# Designing a minibinder for a RelE/ParE family toxin

How can a small protein grip a surface where charged and hydrophobic side chains lie close together? Burying hydrophobic groups is favorable, but stripping water from charges is costly. A largely helical site on a type II toxin-antitoxin system RelE/ParE family toxin from Pseudomonadota poses this problem.

Target sequence: MPRVDLTHDADDDLEKIFDHLARFDAKNAAAKVREIHRELSVLAQSPMIGRPLSGDIRELLIGKRPHGYTARYRYTRGGIVLILSIRSQRQG

Starting 86-residue minibinder: MSDLVPSFLAKDGVLSLRLVRYFVDKNGNAVRRRVDVVLNIKGLSKAQIKALIVSAFTFEFNKLMEEGVPDEDEIEEIADSIVESL

Computed backbone of the complex, before any changes:
Amino acid sequence: MPRVDLTHDADDDLEKIFDHLARFDAKNAAAKVREIHRELSVLAQSPMIGRPLSGDIRELLIGKRPHGYTARYRYTRGGIVLILSIRSQRQG
Amino acid sequence: MSDLVPSFLAKDGVLSLRLVRYFVDKNGNAVRRRVDVVLNIKGLSKAQIKALIVSAFTFEFNKLMEEGVPDEDEIEEIADSIVESL
Repeated sequence: MPRVDLTHDADDDLEKIFDHLARFDAKNAAAKVREIHRELSVLAQSPMIGRPLSGDIRELLIGKRPHGYTARYRYTRGGIVLILSIRSQRQG
Repeated sequence: MSDLVPSFLAKDGVLSLRLVRYFVDKNGNAVRRRVDVVLNIKGLSKAQIKALIVSAFTFEFNKLMEEGVPDEDEIEEIADSIVESL
């Protein structure tokens, strides 16, 4: 079963998401971080569910537009799932 | 109620770790607390690396925080996960 790891860049993105939401609703900020982290862990069981972008890069949609997020990750067969970035869906 | 999120990079026998604790404090404020640790792991067993990770984060979070401190079990689970990626 592949492992799911965050790069420092992806962690920076998550910290920014938390900080943004926290300005408005502290419990929502904490709950959203928990939701994103939980949804990323699904990739350990199903690393191919994200849509292919380029090469070994895929993206996973988290939550529902326009309030959701897109995680971009790298996966090669037999390797780990490496989360590269987490962006608001409205940015893309 | 709270999450503890790791990120790391291992290169040339050096492990650069980050652990961020996200929670809502007793006053209702959203809080995040981050600890960064750099470890020389060259020549160490996985058990030795795990022990260093647990010891470093336990010490640093207890220094940094009075509320929402990650317990040792949470840190051990994450250390196991990191070591399995190495």

All structures and outcomes here are computed predictions, untested by experiment. Each design changes the parent sequence, meaning the best binder so far, and is compared with it.

## Design 1

What do L9N and N29M mean for target engagement?

Result: Weaker predicted engagement, so the parent stays. Before and after, binder positions 9 and 29 only graze target His8 and Ala26, respectively. Packing shifts elsewhere, with binder Val5 leaving target Leu14, so the effect may be indirect.

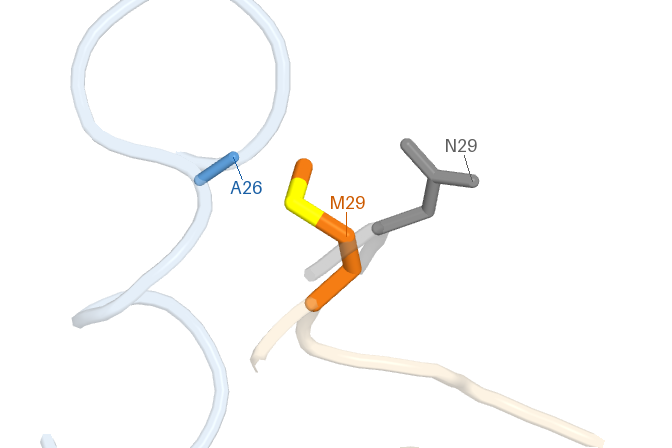
N29M beside target Ala26, with the old side chain gray, the new one orange and the target blue. Each close-up shows one of several predicted models, with close polar atoms joined by dashes; a bond that most other predictions lack is treated as absent in the text.

## Design 2

Do L4F and F61Y make this a weaker binder?

Result: Yes, it is predicted to be weaker. Binder position 4 still skims target His37, and position 61 stays off the interface. Binder Arg32 trades its salt bridge with target Asp19 for one with Asp11, perhaps a poorer arrangement.

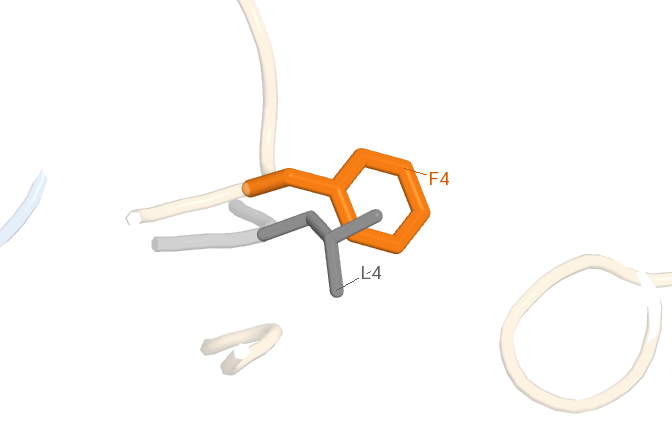
L4F, with no target residue near enough to draw.

## Design 3

What do F8M and V31G do to the interaction?

Result: Nothing notable; the modelled interaction holds, and the parent stays. Binder Met8 lies against target Asp5, as phenylalanine does, and adds a backbone hydrogen bond to Leu6. Binder position 31 remains peripheral, while binder Arg34 loses its bridge to target Asp12, possibly offsetting the gain.

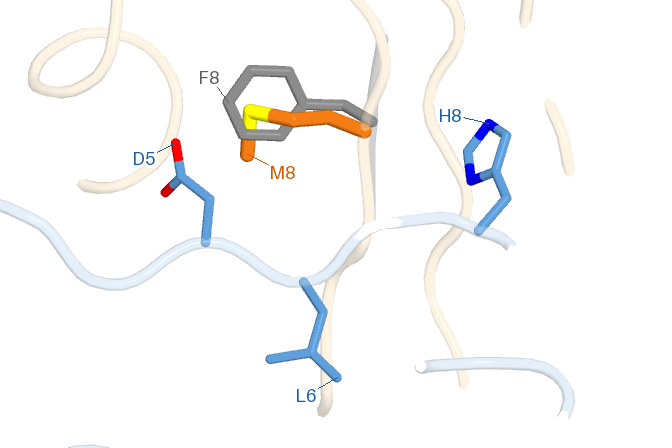
F8M with target Asp5, Leu6 and His8.

## Design 4

How do R18V, F23Q and A30K affect engagement?

Result: Far weaker engagement is predicted, with no reliable placement of the binder. The parent's Arg18, on strand 2, pairs with target Asp11 and Asp12, which valine cannot do. Lysine may also crowd the space that binder Ala30 occupies.

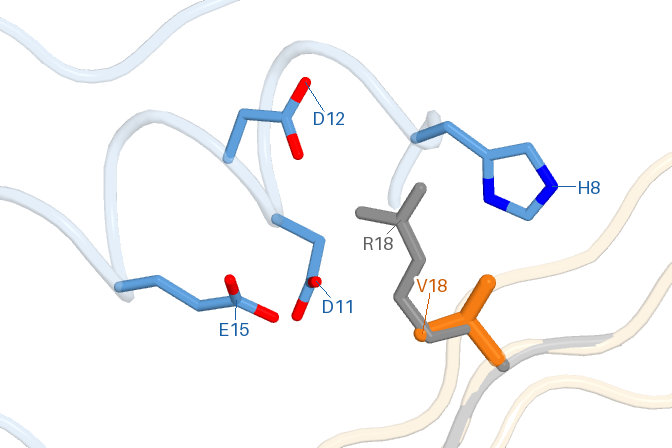
R18V overlaid on the parent's pose, with target His8, Asp11, Asp12 and Glu15.

## Design 5

Is the binder weaker with R32E and I82L?

Result: Yes, far weaker in the prediction, and its position is uncertain. The parent's Ile82 makes no lasting target contact, but its Arg32, on strand 3, bridges target Glu15 and Asp19. Glutamate would probably repel both.

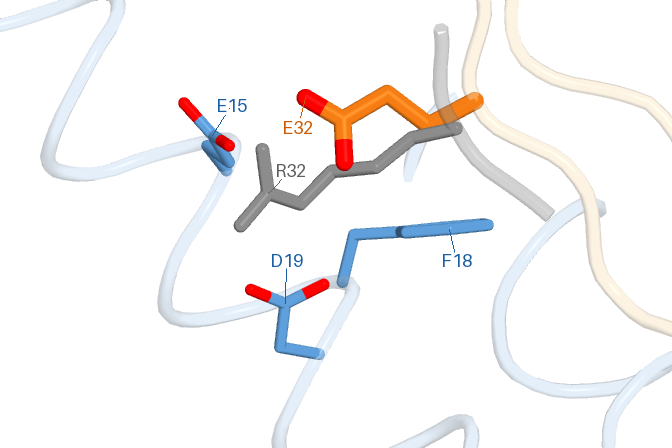
R32E with target Glu15, Phe18 and Asp19.

## Design 6

What happens to the interaction with L4N, L9M and R32D?

Result: The computed interaction loosens greatly, leaving no dependable pose. The parent's two leucines are marginal contacts, so another acid facing target Glu15 and Asp19 is the likeliest cause, though it is not isolated.

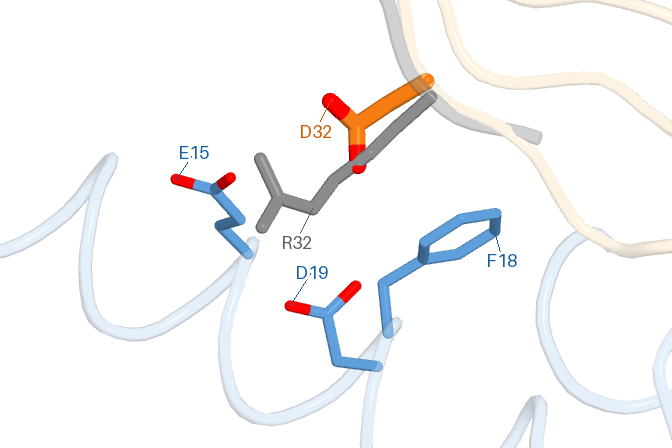
R32D with target Glu15, Phe18 and Asp19.

## Design 7

What consequence do R32L and E84I have for engagement?

Result: Weaker predicted engagement. Binder Leu32 still rests against target Glu15 and Phe18 but forms no salt bridges, and binder position 84 loses its faint contact with target Arg3. Hydrophobic packing seems to replace only part of what arginine supplies.

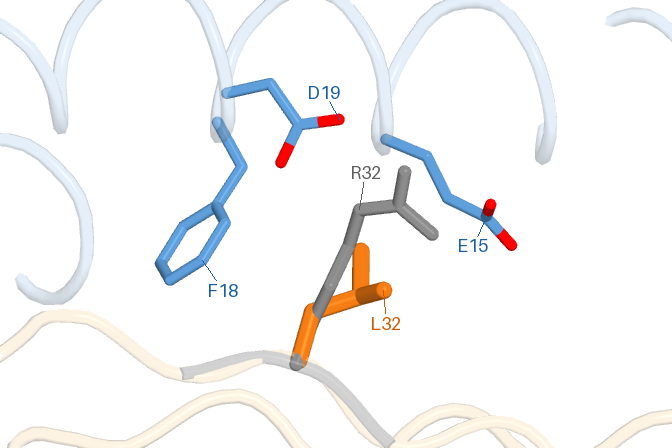
R32L with target Glu15, Phe18 and Asp19.

## Design 8

Would A30V and S81Q weaken the binder?

Result: Yes, predicted binding is much weaker, with no trustworthy pose. The parent's Ala30 nestles among target Phe18, Ala22 and Ala26, whereas its Ser81 has no stable target contact. Branched valine may be too bulky for that niche.

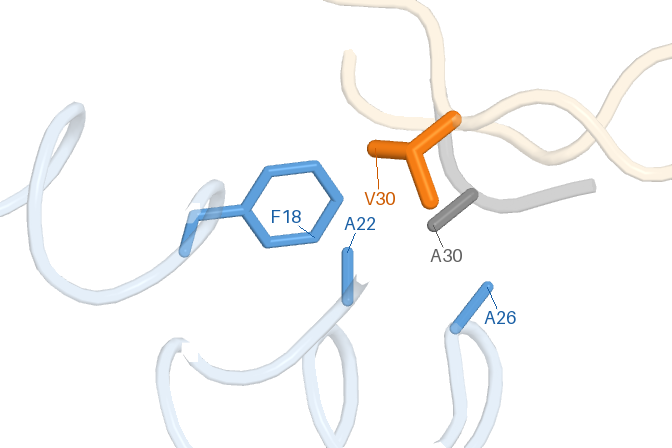
A30V with target Phe18, Ala22 and Ala26.

## Design 9

How does the interaction respond to D3R and S85D?

Result: It loosens sharply in the model, and the pose is unresolved. The parent's Ser85, on helix 2, hydrogen-bonds to target Asp5, and its Asp3 lies near target Arg34. Both changes could bring like charges together.

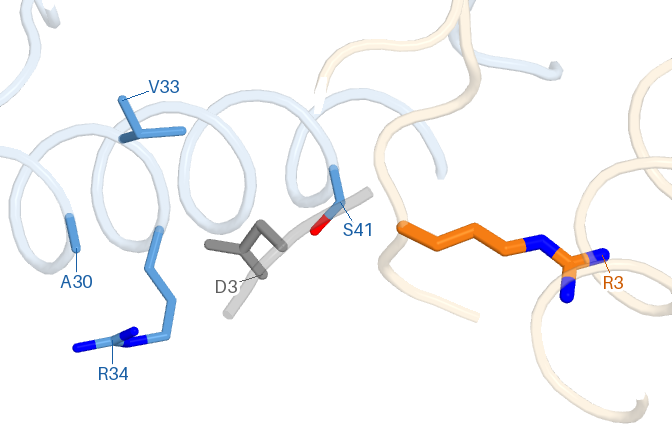
D3R overlaid on the parent's pose, with target Ala30, Val33, Arg34 and Ser41.

## Design 10

What engagement would you expect with M1Q, L17N and R32N?

Result: Far weaker computed engagement, without a clear pose. Asparagine lacks the reach and charge with which binder Arg32 meets target Glu15 and Asp19. Binder Met1 and Leu17 hardly contact the target, although losing the leucine could disturb the fold.

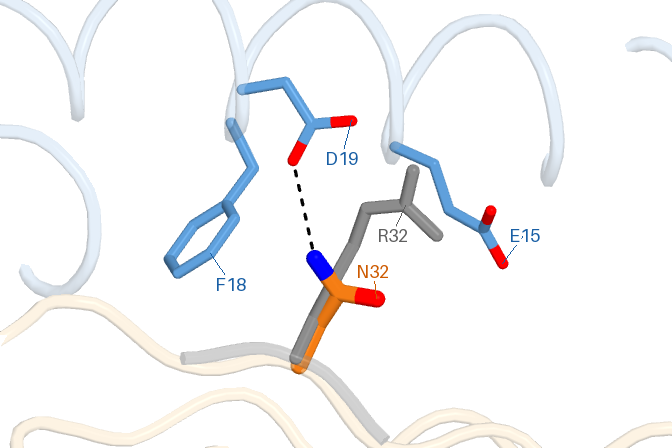
R32N with target Glu15, Phe18 and Asp19.

## Design 11

Do S7N, R18L and V24W give a weaker binder?

Result: Yes, a much weaker one is predicted, and it cannot be placed reliably. In the parent, Ser7 hydrogen-bonds to target His8, Arg18 bridges target Asp11 and Asp12, and Val24 touches target Ala26 and Lys27. Lost charge or added bulk could be responsible.

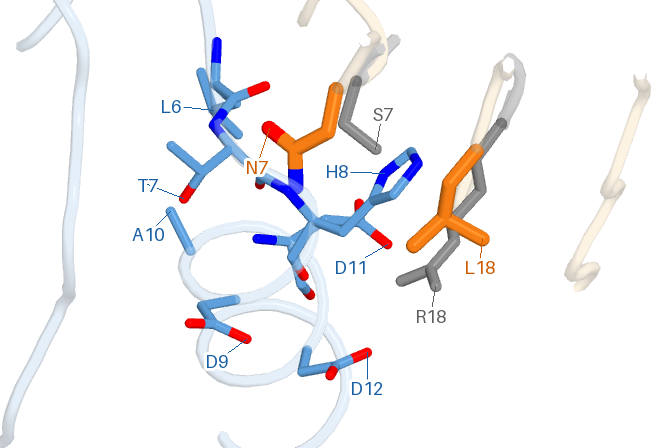
S7N and R18L overlaid on the parent's pose, with target Leu6 through Asp12.

## Design 12

What do L4F, L17Y and Y22V do to the interaction?

Result: They greatly loosen the predicted interaction, leaving its geometry uncertain. Of the three parent residues, only Tyr22 packs substantially, against target Glu15, Phe18 and Val33. Valine probably cannot span that surface.

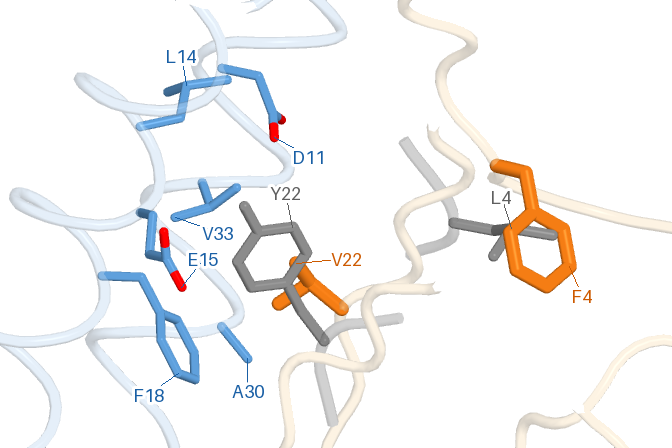
Y22V and L4F, with target residues including Leu14, Glu15, Phe18 and Val33.

## Design 13

What do M1E, V5I and F8K mean for engagement?

Result: Stronger predicted engagement, and this becomes the parent sequence. On binder strand 1, Ile5 keeps valine's contacts with target Leu14 and His37. Binder Lys8 still packs against target Asp5, adding a salt bridge to it and a backbone hydrogen bond to Leu6, while binder Glu1 finds no lasting partner.

Design 3 gains the same backbone bond without benefit, which points to the charge pair or the larger isoleucine, though no change is tested alone.

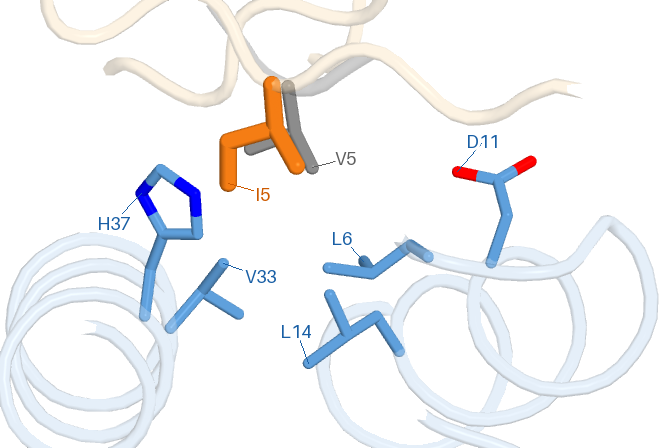
V5I with target Leu6, Asp11, Leu14, Val33 and His37.

## Design 14

Is the binder weaker with R21L and G68S?

Result: Yes, far weaker as modelled, so the parent stays. Neither position has a consistent target contact before or after. Binder Ile5 shifts from target Leu14 toward Val4, Asp5 and Leu6, but the contacts do not explain why.

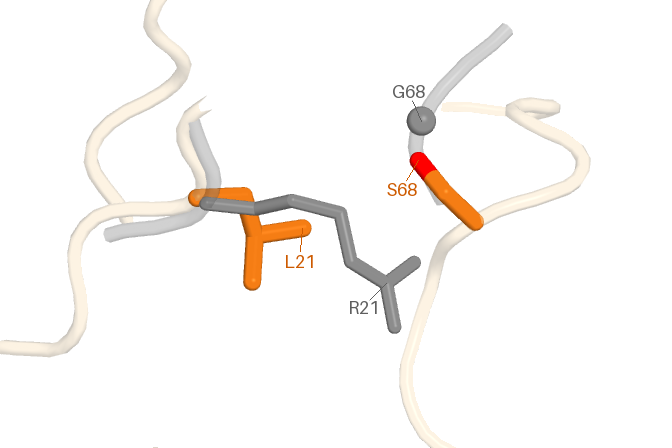
R21L and G68S, with no target residue near enough to draw.

## Design 15

What happens to the interaction with S16D, V31I and I41V?

Result: The predicted interaction loosens. Binder position 16 loses its backbone hydrogen bond to target His8, while positions 31 and 41 still make little or no contact. That loss may matter, but any of the changes could cause it.

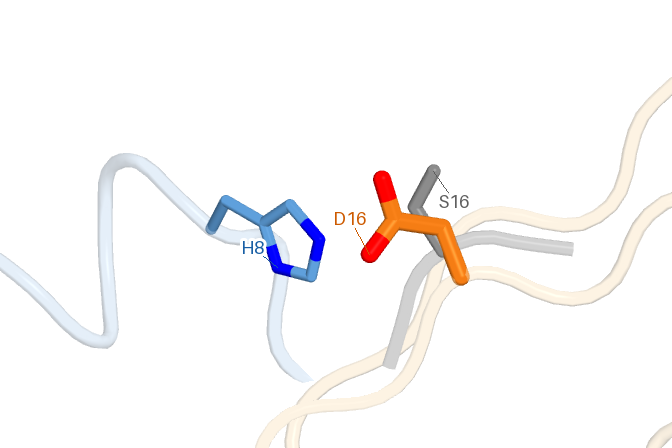
S16D beside target His8.

## Design 16

How do L9S and R18N affect engagement?

Result: Far weaker engagement is computed, with no settled pose. The parent's Leu9 only brushes target His8, whereas its Arg18 bridges target Asp11 and Asp12. Every design lacking this arginine fares similarly, suggesting that its charge and reach matter.

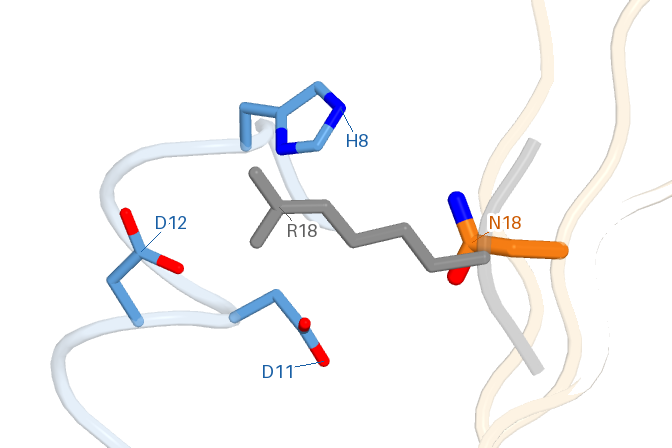
R18N with target His8, Asp11 and Asp12.

## Design 17

Would F23I, R32K and E84D weaken the binder?

Result: Yes, weaker binding is predicted. Binder Lys32 keeps the bridges to target Glu15 and Asp19, binder Asp84 gains one to target Arg3, and position 23 stays marginal. The cost may lie elsewhere, as binder Ile5 leaves target Leu14 and contacts with target His8 thin out.

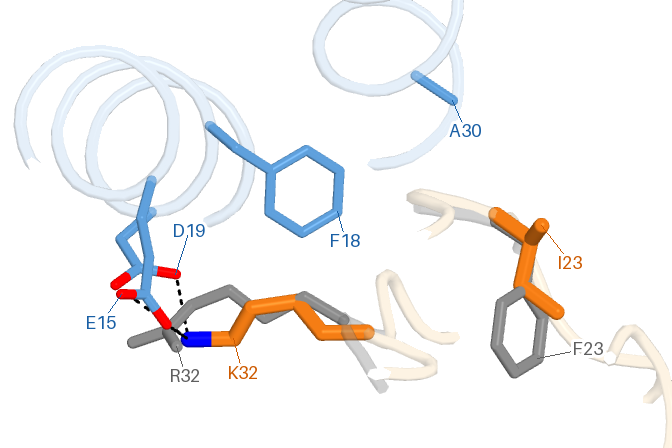
R32K and F23I with target Glu15, Phe18, Asp19 and Ala30.

## Design 18

What do D3V and S16D do to the interaction?

Result: They tighten the predicted interaction, and both are kept. Binder Val3 packs against target Arg34, which the old aspartate only grazes, and binder Glu1 gains a backbone hydrogen bond there. Binder Asp16 retains the backbone bond to target His8 and adds another hydrogen bond to it. Since S16D also appears in design 15, its value may depend on the accompanying changes.

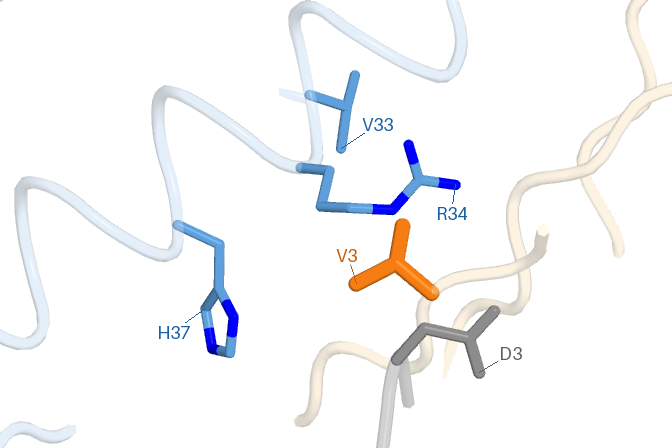
D3V with target Val33, Arg34 and His37.

## What this target wants

Design 18 is the best overall, with far better predicted binding than the start. It carries M1E, D3V, V5I, F8K and S16D.

Final sequence: ESVLIPSKLAKDGVLDLRLVRYFVDKNGNAVRRRVDVVLNIKGLSKAQIKALIVSAFTFEFNKLMEEGVPDEDEIEEIADSIVESL

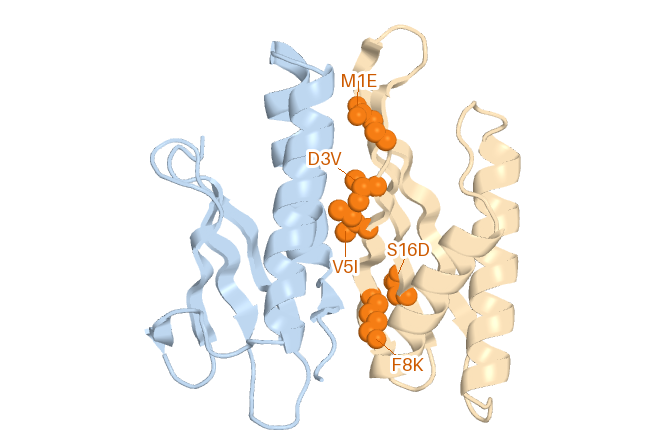
The final complex, with the target pale blue, the binder pale orange and changed side chains as orange spheres.

The predictions favor arginines at binder positions 18 and 32, facing the target's acidic Asp11, Asp12, Glu15 and Asp19, with binder Arg34 adding salt bridges. Beside target Phe18, they favor an aromatic Tyr22 and a small Ala30 on the binder.

Binder strand 1 appears best with hydrophobic residues at 3 and 5, a small hydrogen-bonding residue at 7, and lysine at 8 for target Asp5. Binder Asp16, Glu84 and Ser85 provide polar partners for target His8, Arg3 and Asp5, respectively.

Because every design combines changes, these preferences are inferences. The predictions argue against acids at binder positions 32 and 85, replacing Arg18 or Arg32, shrinking Tyr22, enlarging Ala30, and assuming that residues outside the interface are free to change.